# Fitting a minibinder to an acidic helical surface

This site on an acyl carrier protein from Pseudonocardiaceae poses a mixed chemical problem. Methionine, leucine and valine side chains lie among aspartates and glutamates, so a binder has to cover greasy patches while accommodating charges that are costly to pull out of water.

The target sequence: MTSDGNAAISGRADEIKAIVCRVLDVPPSEVGLESRFVDDLGADSMDLLELLSHLEVEFDVRIDEDHLARLVHLRGVHDVLGEVLEA

The starting minibinder, 94 residues long: SPRLERERREAAAVFDELKELGVFRAMLARIQRIAGDPSTDPLVRAILEDLIPTARIVASIGSIADVPEATGGDERAMRWPYRFVPVMKRRHDQ

Structure prediction before any mutation:
């Protein structure tokens, strides 16, 4: 059984996925935990910055832009949010 | 259409507010600072460097109505104000 790796965001995977699907304009059925936003789903740099901003608003956190390389798939987003929420 | 025109006026008002508050200049400065830092992850630098031309345009224009001329019709840059400005407003207000 695979875990999110951080209890701070446990149980919020559906919320994160909904945000990603909305920002990238892709159906949830096309997005797996390791579907790559750029390579598989067609995201560009603007989409990634927009995604970062939506995550900040929805989770009421600050995510420095140096985390952009980690917003590569849903698992990466979970990891970043877990780290930021824990700090 | 009247609905589309209302949406454009609302986006323009939010853009003007954020511009008056210096939000776009602050975003540009932060992106440039991180991209210019030698310790920045090369992939992060590449992403931010790709954003700088659009961020510079957005920080420099006087109103959202100037976007088509300032961007030369680049579809990505033309979409920024209508998609990104509302979330920046919400982020700023928090």
């Amino acid at each position: 059984m695979t875990s999110d790796g951080n209890a701070a965001i446990s149980g919020r995977a559906d919320e994160i996925k909904a945000i990603v699907c909305r920002v990238l304009d892709v159906p949830p059925s096309e997005v797996g935990l390791e579907s790559r936003f750029v390579d598989d789903l067609g995201a560009d740099s603007m989409d990634l910055l927009e995604l970062l901003s939506h995550l900040e608003v929805e989770f009421d956190v600050r995510i420095d832009e140096d985390h952009l390389a980690r917003l590569v798939h849903l698992r990466g987003v979970h990891d970043v949010l877990g780290e930021v929420l824990e700090a | 259409s009247p609905r589309l025109e209302r949406e454009r006026r609302e986006a323009a008002a939010v853009f003007d507010e954020l511009k008056e508050l210096g939000v776009f200049r602050a975003m540009l400065a932060r992106i440039q600072r991180i991209a210019g830092d030698p310790s920045t992850d090369p992939l992060v630098r590449a992403i931010l460097e790709d954003l700088i031309p659009t961020a510079r345009i957005v920080a420099s224009i006087g109103s959202i109505a100037d976007v088509p001329e300032a961007t030369g019709g680049d579809e990505r840059a033309m979409r920024w104000p209508y998609r990104f400005v509302p979330v920046m407003k919400r982020r700023h207000d928090q």

All structures and binding effects here are computed by a model rather than measured. Each step makes one or more swaps in the parent sequence, meaning the best design so far. Swaps are always in the binder.

## 1. F84Y

F84, in binder helix 5, rests against target L49, E50 and S53, and the swap adds a hydroxyl to its ring. Predicted affinity falls, so phenylalanine stays.

The tyrosine hydrogen bonds to target S53 but loses its packing against E50, and binder R91 no longer packs against target E56. The new bond probably does not repay the poorer fit.

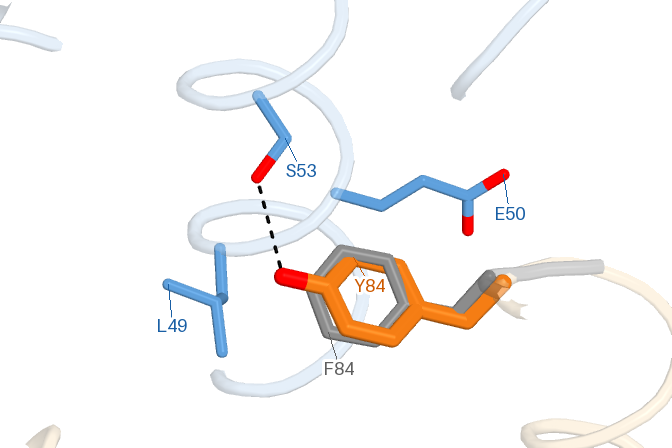
F84Y beside target L49, E50 and S53, with the old side chain in gray, the new one in orange and target residues in blue. Here and below, any dashes link polar atoms that lie close in one sampled model; the description keeps to bonds found in a majority of the models.

## 2. L51S

Serine replaces a helix 3 leucine that lies across target S45, M46 and L49. The modelled interaction gets weaker, and the swap is dropped.

Serine only grazes those residues. It is likely too short and polar to cover the methionine and leucine as the old side chain does.

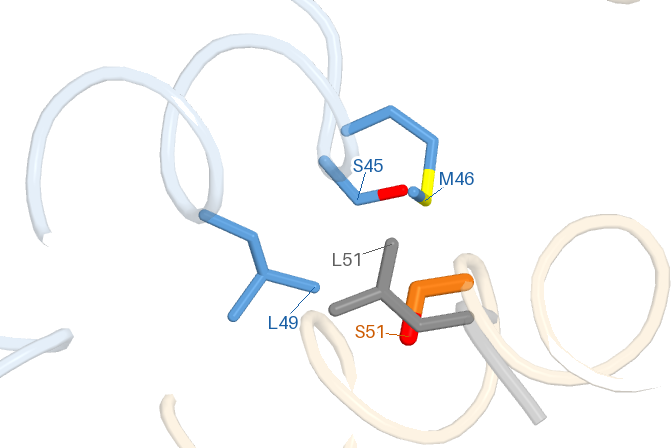
L51S with target S45, M46 and L49.

## 3. R83D

This swap reverses a charge in helix 5, where R83 forms a salt bridge with target E50 and a hydrogen bond to the backbone of target V23. It is computed to be strongly unfavorable, and the parent sequence stands.

The aspartate puts a negative charge near target E50, plausibly turning attraction into repulsion. New salt bridges from binder R79 and R91 to target E50 and E65, respectively, do not make up the loss.

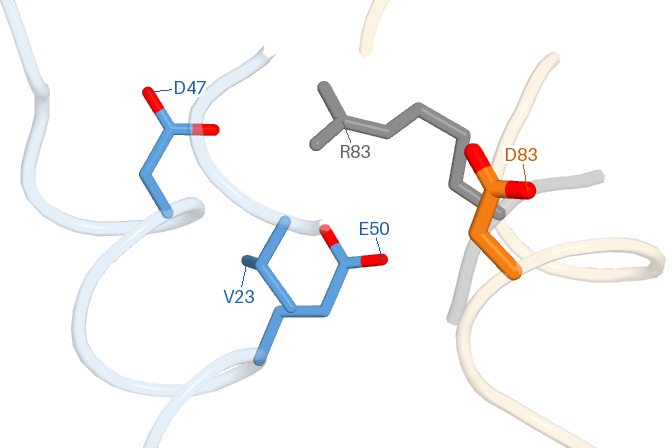
R83D with target V23, D47 and E50.

## 4. W80G

W80 in helix 5 leans on target M46, and glycine removes its side chain entirely. Predicted affinity falls sharply, so tryptophan is retained.

The model cannot place this variant reliably, which leaves no new contacts to interpret. Uncovering the methionine could be costly, as could putting flexible glycine in a helix.

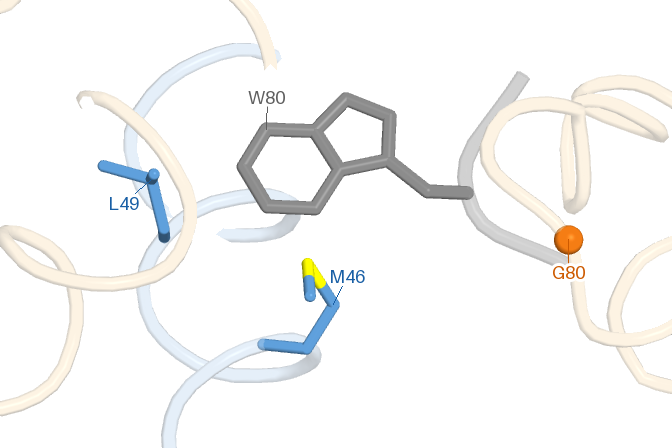
W80G laid onto the earlier design's pose, with target M46 and L49.

## 5. V87L

V87 in helix 5 touches target S53 and H54, and leucine lengthens it by a carbon. The modelled interaction gets stronger, and V87L enters the parent sequence.

Leucine keeps those contacts and also reaches target E50 and V57. In this version of the binder, the extra reach seems to improve packing along the target helix.

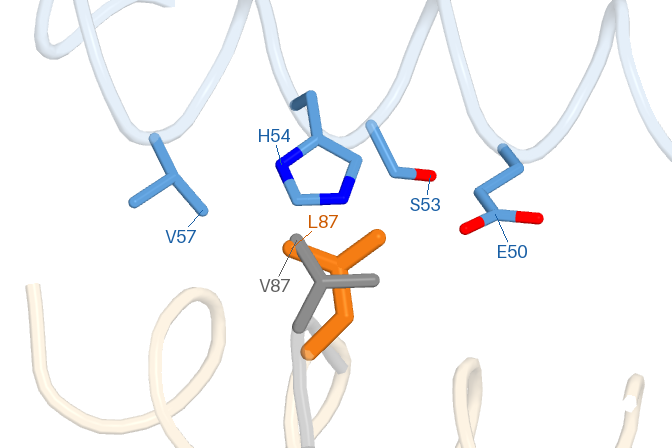
V87L with target E50, S53, H54 and V57.

## 6. L48K and Q94V

L48 in helix 3 contacts target L68. Q94, the binder's last residue, sits against target V57 and D60 and hydrogen bonds to the V57 backbone. Changing them to lysine and valine is computed to be highly unfavorable, and neither swap is kept.

No dependable bound structure emerges. Valine's side chain cannot hydrogen bond, and lysine brings charge to a nonpolar contact, but this step alone cannot separate their effects.

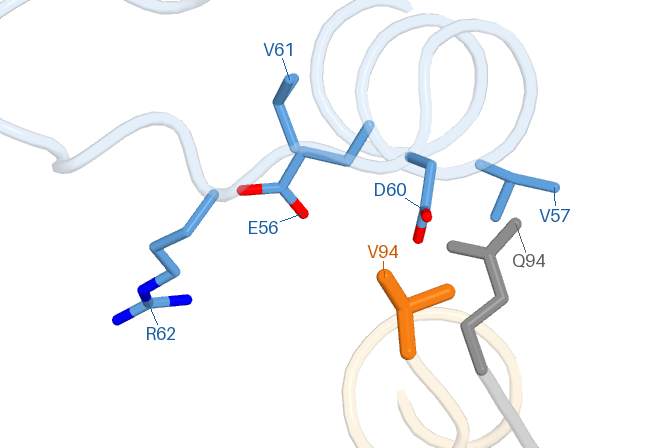
Q94V with target E56, V57, D60, V61 and R62.

## 7. V44L

Leucine takes the place of a helix 3 valine that meets target D66 and A69. Predicted affinity is about the same, and the parent sequence keeps valine.

Leucine holds on to target D66 but not A69. Elsewhere, binder M27 replaces binder R30 in packing against target E65, among other exchanges. The gains and losses may simply cancel.

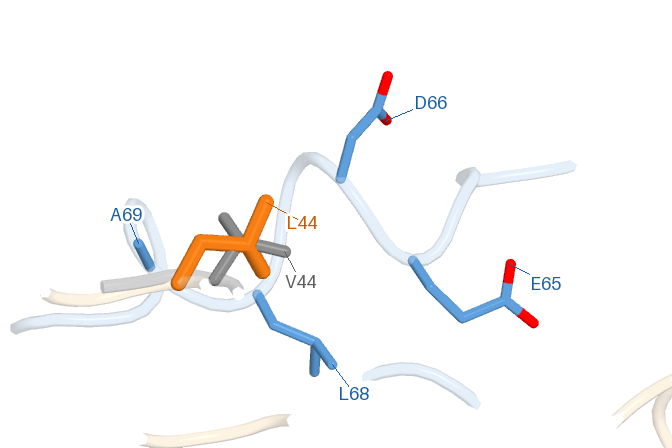
V44L with target E65, D66, L68 and A69.

## 8. L48K

Now the lysine swap comes alone, replacing the leucine that touches target L68. The modelled interaction is essentially unchanged, and the swap is not carried forward.

Lysine finds no lasting partner, while the binder shifts and its R83 gains a salt bridge to target D44. The leucine contact appears dispensable, which points to Q94V, or the combination, as the trouble in step 6.

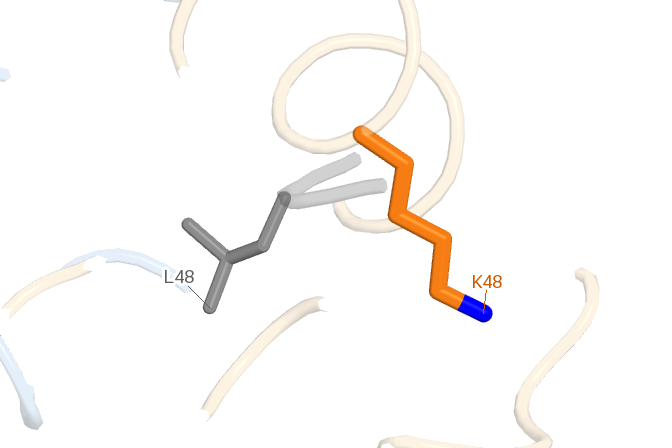
L48K with the old binder laid onto the new pose and no target residue near enough to draw.

## 9. I31L

I31 in helix 2 only brushes target L49, and leucine offers the same atoms with different branching. Predicted affinity rises, so I31L joins V87L in the parent sequence.

The leucine settles against target E65. Binder R83 and F84 gain contact with target M46, and binder W80 with target D44, although some other contacts disappear. The benefit may come from a subtle reseating of the interface as much as from the leucine itself.

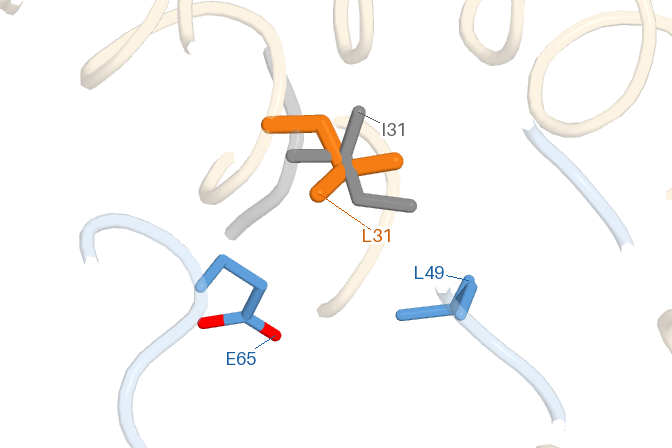
I31L with target L49 and E65.

## 10. R83G and R91I

Both arginines belong to helix 5. R83 touches target M46 and pairs with D47 and E50. R91 forms salt bridges with target E56 and E65, touches S53 and hydrogen bonds to the I63 backbone, though it lies near the target's positive R62. With glycine and isoleucine in their places, the modelled interaction gets much weaker, and both swaps are discarded.

The variant's placement is uncertain. Removing positive charges that face an acidic surface is a likely cause, but the cost cannot be assigned to either swap.

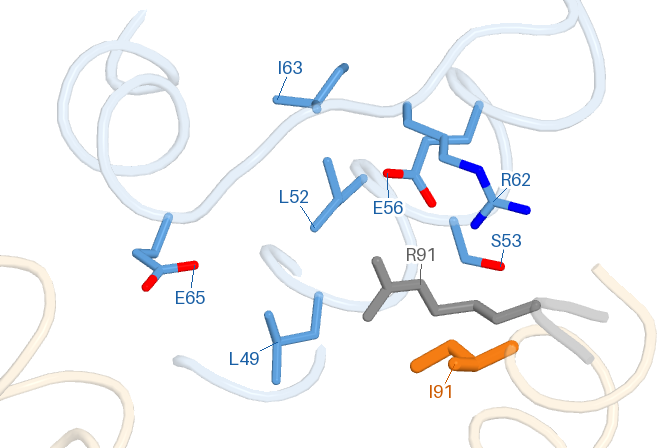
R91I with target residues including S53, E56, R62, I63 and E65.

## 11. I47T

I47 in helix 3 nestles against target S45 and L68, and threonine is smaller and more polar. The swap is computed to be very unfavorable, so isoleucine remains.

Threonine keeps target S45 but loses L68. The binder moves, and its R30 leaves target D64 and E65 for E56 and R62. Isoleucine's nonpolar bulk may help hold the whole binder in position.

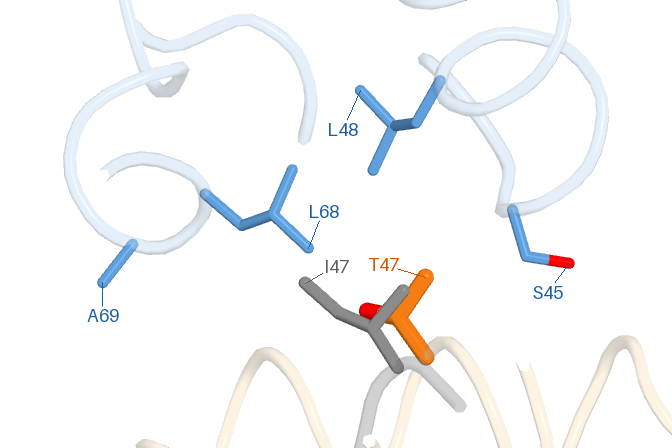
I47T with target S45, L48, L68 and A69.

## 12. R90E

R90 in helix 5 hydrogen bonds to target S53 and H54 and lies against V57. With glutamate there, predicted affinity falls steeply, leaving the parent sequence as it is.

Of those contacts, only the one with target V57 survives. The lost hydrogen bonds probably matter, and so may the added negative charge near an acidic protein.

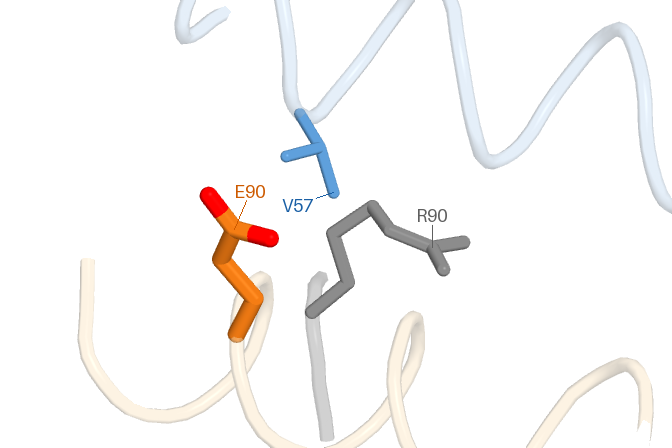
R90E with target V57, the old binder laid onto the new pose.

## 13. W80R and Q94R

Arginine replaces both W80, which covers target D44 and M46, and Q94, which now hydrogen bonds to target D60 and the E56 backbone. The modelled interaction gets far weaker, and the pair is set aside.

Yet R80 makes a salt bridge with target D44 and still touches M46, while R94 pairs with target D60 and bonds to the E56 and V61 backbones. These contacts do not explain the loss. Losing tryptophan's broad ring would fit step 4, but neither swap is tested alone.

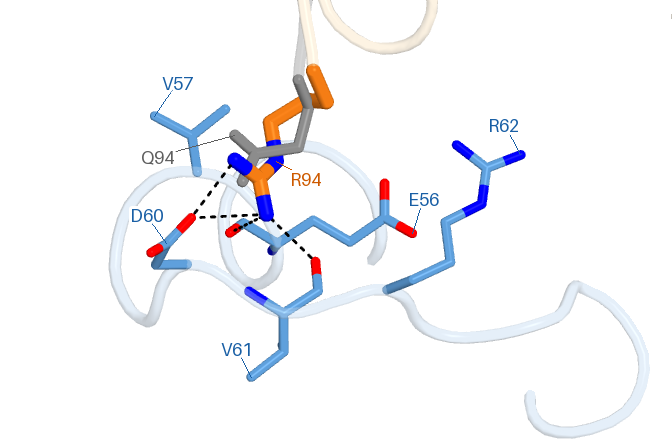
Q94R with target E56, V57, D60, V61 and R62.

## 14. R90S and Q94Y

Serine shortens R90, the partner of target S53, H54 and V57, while tyrosine enlarges Q94 beside target E56 and D60. Together they are computed to be strongly unfavorable, and neither is adopted.

Serine hardly reaches target S53. Tyrosine lies against target V57 and D60, and its backbone bonds to R62, but glutamine's hydrogen bonds are gone. Lost polar contacts at either position could be responsible.

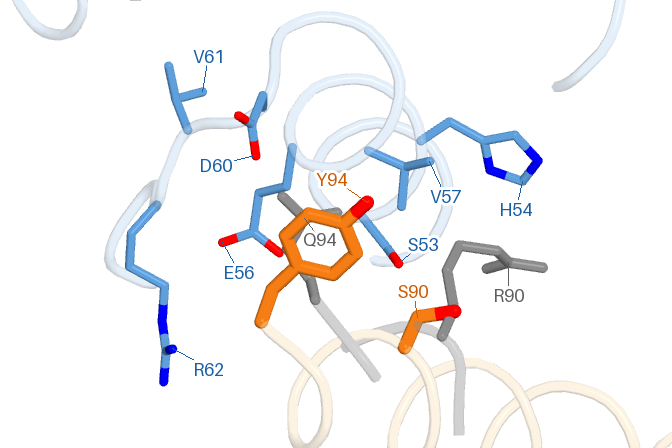
R90S and Q94Y with target residues including S53, H54, V57, D60 and R62.

## 15. L87V and Q94N

L87, now against target L49, E50 and S53, returns to valine. Q94, bonded to target D60 and the E56 backbone, shortens to asparagine. Predicted affinity rises, and both swaps pass into the parent sequence.

Valine touches target M46, L49 and E50, different neighbors from those it has at the start. Asparagine bonds to the backbones of target E56 and V61, while binder I47 gains target A69 and binder R91 gains target L52. Helix 5 seems to sit differently than in step 5, perhaps making leucine's reach unnecessary, though the credit belongs to the pair.

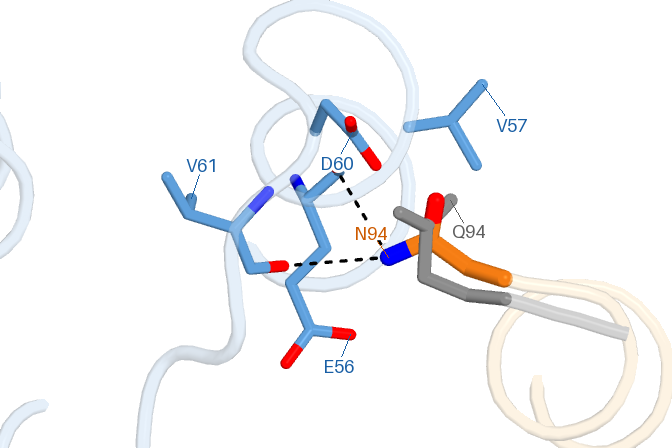
Q94N with target E56, V57, D60 and V61.

## 16. R83A

Alanine trims R83, which touches target M46 and forms salt bridges with D47 and E50. The modelled interaction gets much weaker, so arginine stays.

Alanine scarcely meets target E50. Binder R79 picks up target D44 and D47, but binder R90 and N94 lose hydrogen bonds to target H54 and E56, respectively. Since even a neutral replacement is costly, the result in step 3 probably reflects the missing arginine as well as any repulsion.

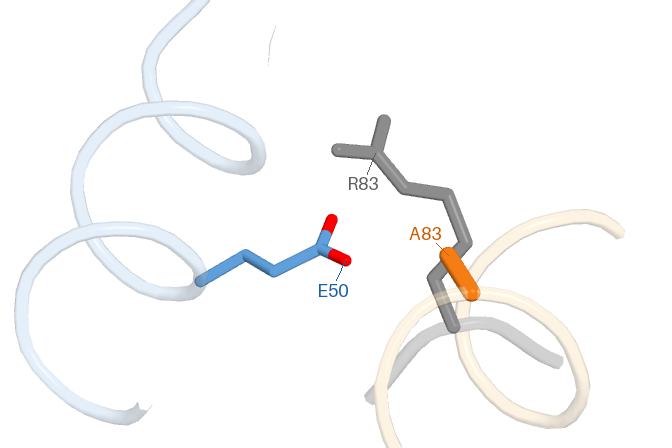
R83A with target E50, the old binder laid onto the new pose.

## What this target wants

The best design comes from step 15, with predicted affinity far above the start and a confidently modelled interface. Because position 87 returns to valine, its only net swaps are I31L and Q94N.

The final sequence: SPRLERERREAAAVFDELKELGVFRAMLARLQRIAGDPSTDPLVRAILEDLIPTARIVASIGSIADVPEATGGDERAMRWPYRFVPVMKRRHDN

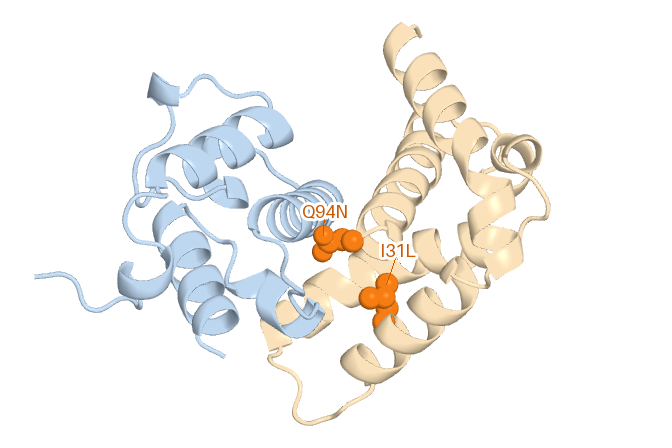
The final complex, with the target in pale blue, the binder in pale orange and side chains that differ from the start as orange spheres.

The predictions favor a nonpolar center over target M46, L49 and L68, built from binder I47, L51 and the aromatic rings of W80 and F84. Around it, they favor long positive side chains: binder R83 facing target D47 and E50, and binder R90 hydrogen bonding to target S53 and H54. Binder R91 also pairs with target acids, though it is never changed alone.

At the binder's edges, the model prefers leucine at 31 and appears to like an amide at 94 that can reach the target backbone, although that evidence comes from paired swaps. Position 87 takes valine or leucine depending on context, and 44 and 48 tolerate the single swaps tried.

The predictions argue against shrinking the central side chains or making them more polar, and against removing or reversing the charge at binder 83 or 90. Even on this acidic target, extra salt bridges do not guarantee a stronger modelled interaction.